# Nanobody variants against a HicA family toxin

The target is a type II toxin-antitoxin system HicA family toxin from Pleosporales.

Target sequence: MKVNKRSYGTLRAMFPNTPEERRKEVDWDVFVAALGEAGFAARSGGGSMVSFKERAGTGTIIFHKPHPTPKIDPIMLQSMGKRMNKWFRWHRGVFAVVEKGDLD

Starting nanobody, numbered sequentially along the chain: EVQLVESGGGLVQPGGSLRLSCTTSTSVSSLFAVGWYRQAPGKQRELVASIYEGGFTLYADSMKGRFTISRDNARNTVFLEMNNLTTEDTAVYYCNAGQFDDDDRLLKYWGQGTQVTVSS

This is the structural model for those sequences.
Amino acid sequence: MKVNKRSYGTLRAMFPNTPEERRKEVDWDVFVAALGEAGFAARSGGGSMVSFKERAGTGTIIFHKPHPTPKIDPIMLQSMGKRMNKWFRWHRGVFAVVEKGDLD
Amino acid sequence: EVQLVESGGGLVQPGGSLRLSCTTSTSVSSLFAVGWYRQAPGKQRELVASIYEGGFTLYADSMKGRFTISRDNARNTVFLEMNNLTTEDTAVYYCNAGQFDDDDRLLKYWGQGTQVTVSS
């Protein structure tokens, strides 16, 4: 799937290969935008609950916005990656950076 | 630094509509995220809707499809169109924006708020 460069870095950190990636902390808004780029529609269910539904499928996954600071720590991000692998078959290799021509 | 100015609030009858505006001091196309939050008396501030740099949107389920967020890059403005308003929508509505700095840190800014009152 093709995503912009920021989302690419974020989504690949869910499946880290380097020490830097394994330490990556991600702002909640950055994560939401990355899943949007990856084909999910988001809805807030109140409190910390946000549901993400595939636009081109039937799958839904729920993640909780971190409190009090809206930052996803690296362990949480990797756990989210395991869930995306289990339910959506995501792995590090499914992402590509969108090229300029792909947006025309 | 990004300055945000909300407008379009006011008094409206139940079933009515309002359009809120958030005008930004910088190019709105340079903002990563712009969102609307609201706070009713005695309640916590809650998300209403957000729009992200790719055009992706996030809505609170409690709005039940009555609200629409949109972006007008030419006017440096983000809108919240609110329809079928009820007294439960009475609150101060705040604009929030995120912009990355040169070190790739997401900095967040708030407006002063605009009052929406839904009353007979």

All structures and binding outcomes here are computer predictions, not measurements.

## 1. L106N

Swapped into the starting design, L106N greatly impairs predicted binding. L106 in CDR3 rests against target D27, whereas the variant has no reliable placement. The smaller, polar asparagine may lose useful nonpolar packing.

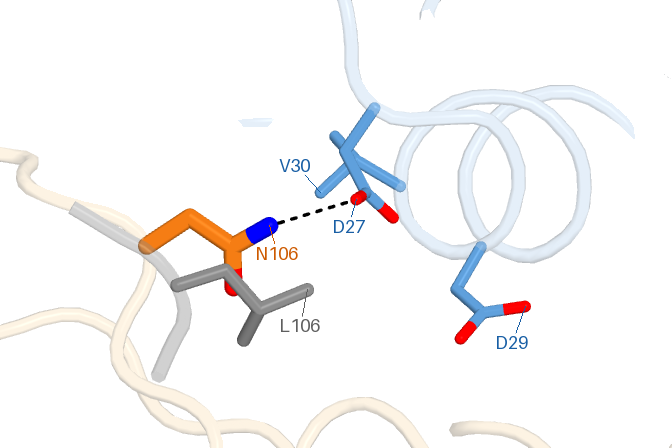
L106N near target D27, D29 and V30, with the old side chain gray, the new one orange and target residues blue. Dashes in these pictures mark polar contacts in a single prediction; a bond that most other predictions lack is treated as absent in the text.

## 2. F32L, Y52S, L58F

Together, F32L, Y52S and L58F sharply weaken modelled binding. In the current lead, F32 (CDR1) and Y52 (CDR2) cover the target helix around D29 and A33, Y52 hydrogen-bonds to D29, and L58 (CDR2) lies along target strand residues A42 to S44. The variant docks uncertainly. Serine cannot match tyrosine's reach, but no single mutation can be blamed.

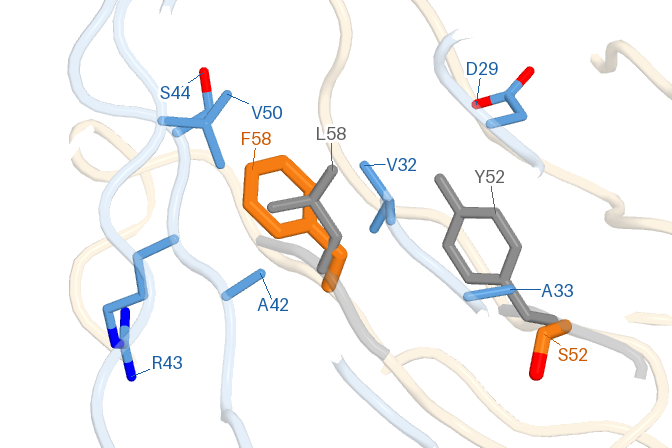
L58F and Y52S, laid onto the earlier pose, near target D29, V32 and A42 to S44.

## 3. L58I

Given L58I, the variant is expected to bind less well than the current lead. The pose shifts: residue 58 leaves target A42 to S44 for W28, S48, V50 and K65, and binder F32 loses target R6 and V30. Isoleucine branches closer to the backbone and may fit the strand less well.

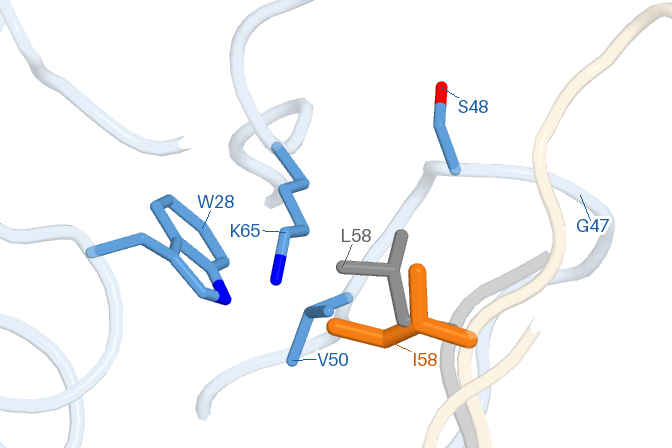
L58I near target W28, S48, V50 and K65, with the old binder laid onto the new pose.

## 4. S29L, L107K, K108Y

The combination of S29L, L107K and K108Y appears binding-neutral in the model. Binder positions 29 (CDR1) and 107 (CDR3) make no lasting contact before or after. At 108 in CDR3, salt bridges to target D27 and D29 give way to a hydrogen bond with D29. The companion mutations could mask a cost, and none is kept.

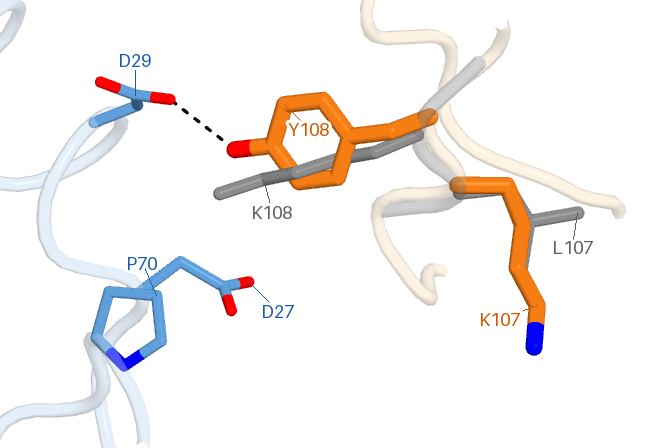
K108Y and L107K near target D27, D29 and P70.

## 5. F56I, L58F, F100Y

Applied to the current lead, F56I, L58F and F100Y strongly disfavor predicted binding. Beforehand, F56 (CDR2) covers target G36, L58 meets the target strand, and F100 (CDR3) contacts target R6 and V30. No dependable pose emerges afterward. L58F recurs from variant 2, but remains untested alone.

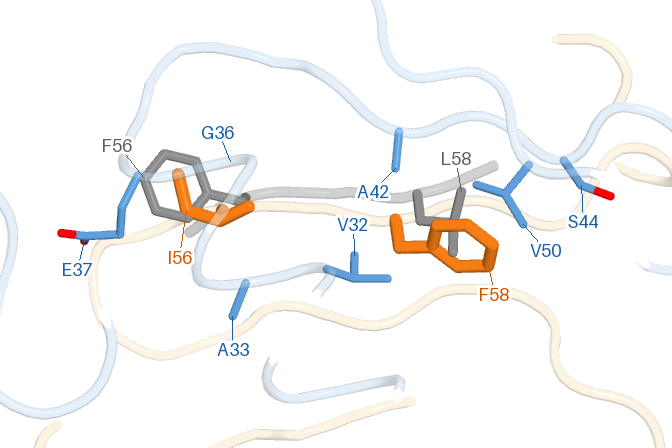
L58F and F56I near target G36, A42, S44 and V50.

## 6. F56L, Y59F, L106R

In this binder, F56L, Y59F and L106R greatly reduce computed binding. The original residues touch target G36, S44 and D27, respectively, while the variant's placement is unresolved. Y59 in CDR2 bonds through its backbone, which phenylalanine retains. Arginine could in principle pair with target D27, but no benefit shows in this combination.

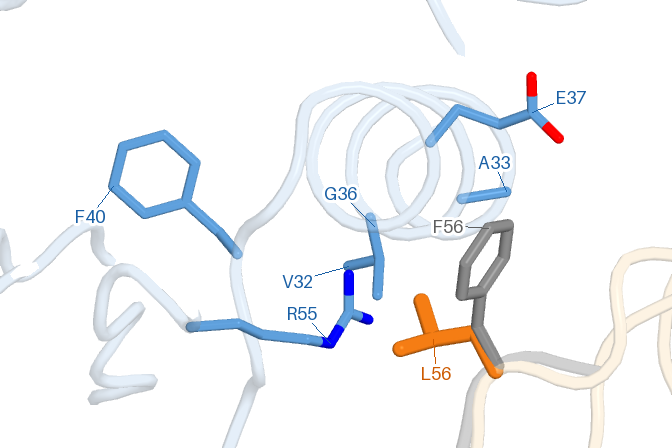
F56L, laid onto the earlier pose, near target A33, G36 and E37.

## 7. D104Q

Introduced into the current lead, D104Q severely impairs predicted binding. D104 in CDR3 forms a salt bridge with target R6. Neutral glutamine only leans against that arginine, and the binder adopts a different pose, suggesting that the negative charge helps orient it.

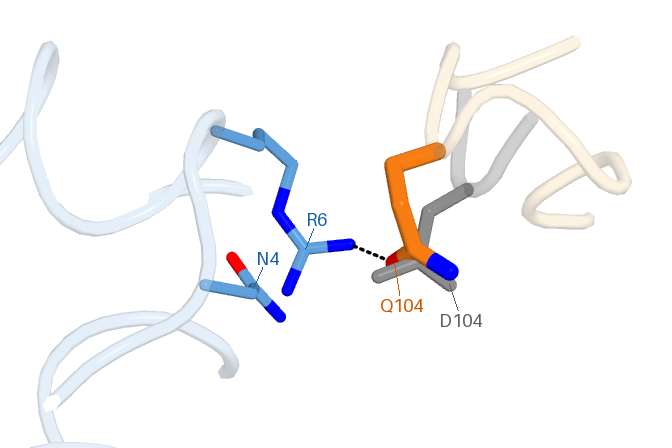
D104Q near target N4 and R6, with the old binder laid onto the new pose.

## 8. T57Y

T57Y strengthens modelled binding and gives the new lead. This CDR2 position only grazes target A42 with either side chain, and binder F32 loses contact with target R6. The contacts do not explain the gain.

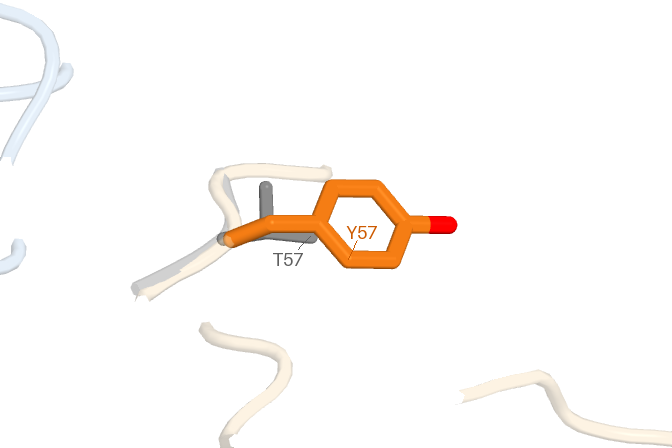
T57Y, with no target residue close enough to be drawn.

## 9. F32L

With F32L, the variant is expected to bind about as well as the current lead, and is not kept. Leucine retains target D29 and V30 but loses A33, so an aromatic ring seems dispensable. Binder E53 gains a hydrogen bond to target N4, while binder D104 loses its salt bridge to R6, which is apparently not always essential.

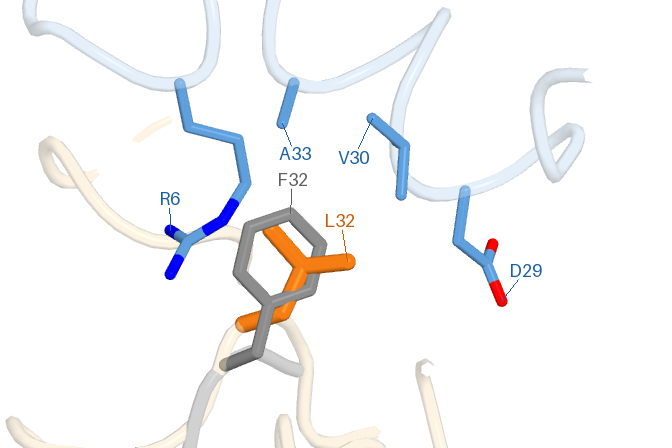
F32L near target R6, D29, V30 and A33.

## 10. Y52V, E53D, F56L

In the model, Y52V, E53D and F56L seem to hurt binding badly. The current lead's Y52 hydrogen-bonds to target D29, E53 brushes target N4, and F56 contacts target G36, E37 and R55. All three CDR2 side chains shrink, and no convincing pose remains. Losing Y52's ring and hydroxyl is a plausible cause, though not isolated.

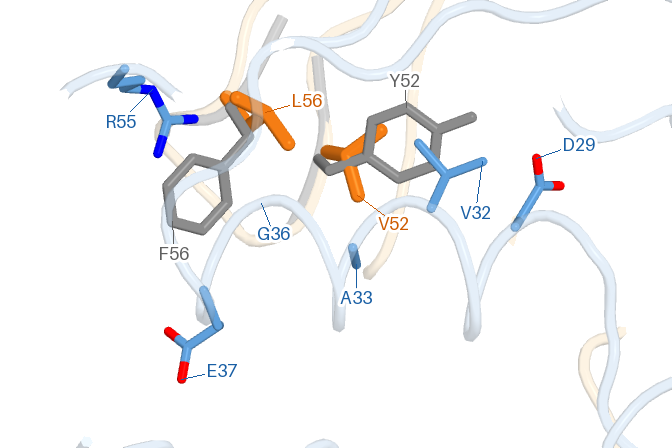
F56L and Y52V, laid onto the earlier pose, near target D29, V32, G36 and R55.

## 11. L58I

Applied to the lead that now carries Y57, L58I strongly disfavors predicted binding. Isoleucine keeps target A42 and R43 but loses S44. Together with variant 3, this suggests that leucine's shape matters beyond its hydrophobicity.

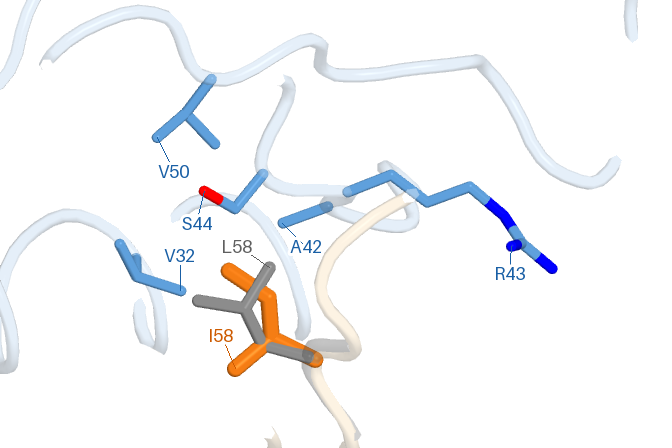
L58I near target A42, R43, S44 and V50.

## 12. F32L, F56S, G98A

In this binder, F32L, F56S and G98A boost computed binding, and all three enter the current lead. L32 keeps the target helix contacts of F32, and A98 in CDR3 lightly touches target D29, where glycine had no steady contact. Residue 56 leaves target G36, E37 and R55 to nestle against A42 and hydrogen-bond to its backbone.

Binder E53 and G54 gain hydrogen bonds to target N4 and R55, respectively, and L58 reaches target V50. Binder Y52 loses target A33, while Y59 and framework D61 shift their backbone pairing from target S44 to its neighbors. A small polar residue at 56 may let CDR2 settle against the strand, although its contribution is not isolated.

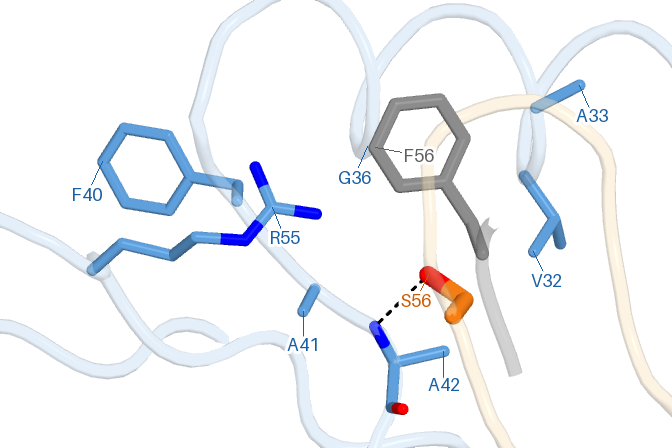
F56S near target G36, A41, A42 and R55.

## 13. Y59L

Swapped into the current lead, Y59L greatly impairs predicted binding. The backbone hydrogen bonds of residue 59 move from target R43 and G45 back to S44. Binder S56 loses target A42, and G54 loses target R55. The tyrosine side chain may indirectly support the strand alignment.

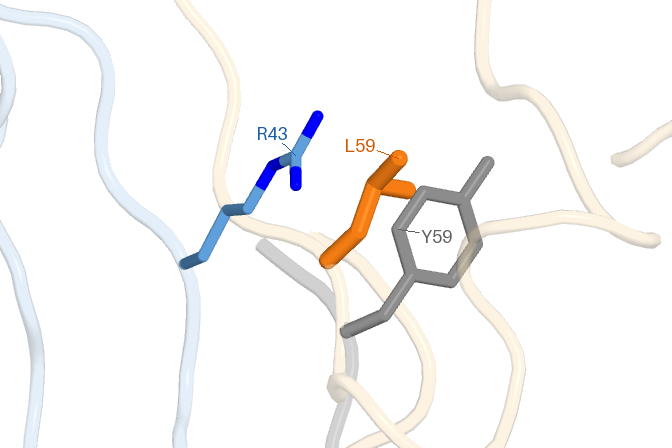
Y59L near target R43.

## 14. S56F, Y57T, A98L

S56F, Y57T and A98L together weaken modelled binding substantially. F56 contacts target V32, G36, A41 and A42 but lacks serine's hydrogen bond. T57 merely skims target A42, and L98 presses more fully against target D29 than alanine does. Binder Y59 again pairs with target S44, and L58 loses target V50. Undoing earlier CDR2 changes may explain the loss, though crowding at 98 could contribute.

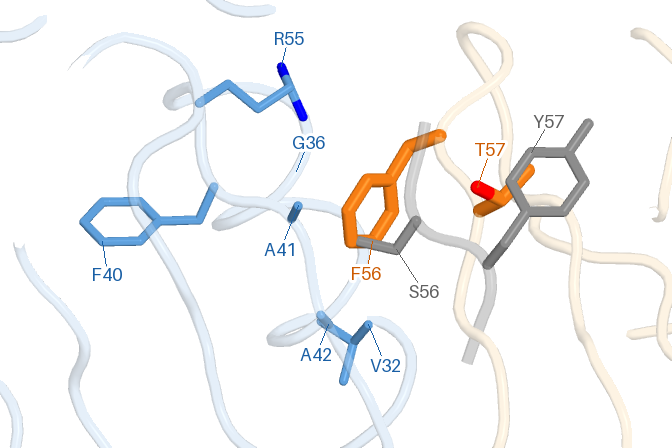
S56F and Y57T near target V32, G36, A41 and A42.

## 15. F100L

Given F100L, the variant is expected to fall short of the current lead in binding. Leucine still meets target R6 and V30, but CDR2 rearranges: binder G55 and Y57 gain backbone hydrogen bonds to the target strand, while L58 loses target S44 and V50, and Y59 loses G45. The broader aromatic ring may seat the binder better.

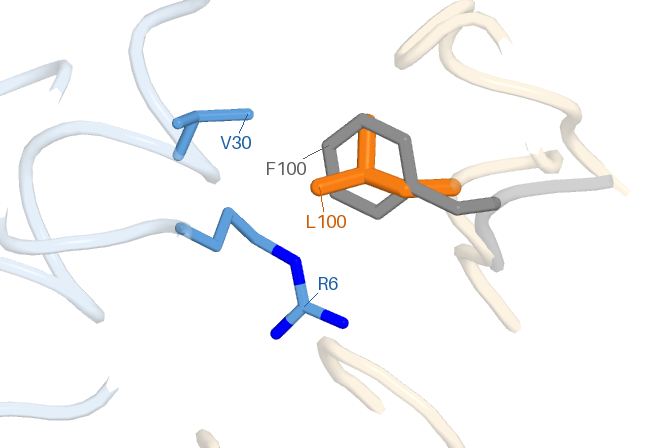
F100L near target R6 and V30.

## 16. K108Y

On its own, K108Y seems to hurt predicted binding. Salt bridges to target D27 and D29 again become a hydrogen bond to D29, and binder Y59 loses its backbone bond to target G45. Lysine's positive charge probably suits this acidic patch, although the neutral result of variant 4 suggests the cost depends on context.

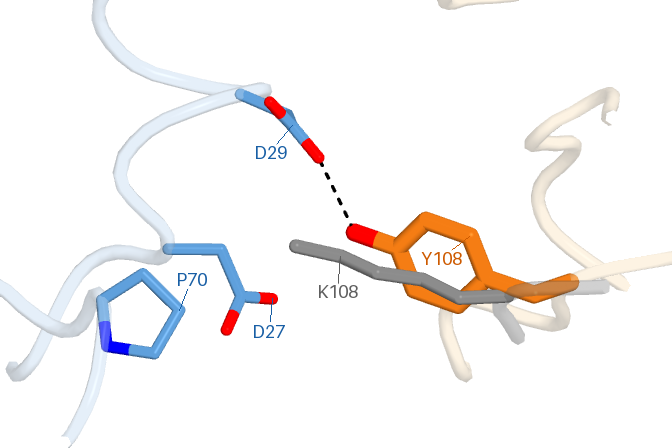
K108Y near target D27, D29 and P70.

## Best design and what the target favors

The best design is variant 12, which carries F32L, F56S, T57Y and G98A. It has a confidently modelled interface and is predicted to bind far better than the starting nanobody.

Final sequence: EVQLVESGGGLVQPGGSLRLSCTTSTSVSSLLAVGWYRQAPGKQRELVASIYEGGSYLYADSMKGRFTISRDNARNTVFLEMNNLTTEDTAVYYCNAAQFDDDDRLLKYWGQGTQVTVSS

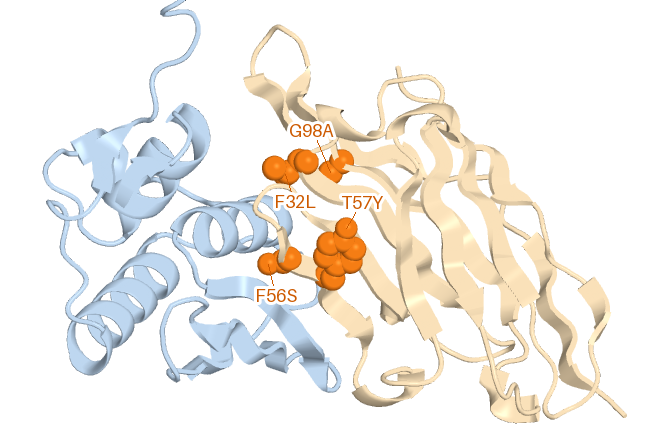
The final complex, with the target pale blue, the binder pale orange and side chains that differ from the start as orange spheres.

Around the target's helices, the predictions favor binder L32 or F32 over V30, F100 against R6 and V30, and Y52 hydrogen-bonding to D29. They also favor complementary charges, with binder D104 facing target R6 and K108 facing target D27 and D29, alongside nonpolar L106 against D27.

Along the target strand from A42 to G46, they favor backbone pairing through binder Y59 and D61, leucine at 58, and probably a small hydrogen-bonding residue at 56. Binder Y57 helps for reasons the contacts leave unclear.

The mutations to avoid, each predicted to weaken binding alone, are L58I, Y59L, F100L, D104Q, L106N and K108Y. Shrinking binder Y52 also looks unfavorable, but that evidence comes only from combined mutations.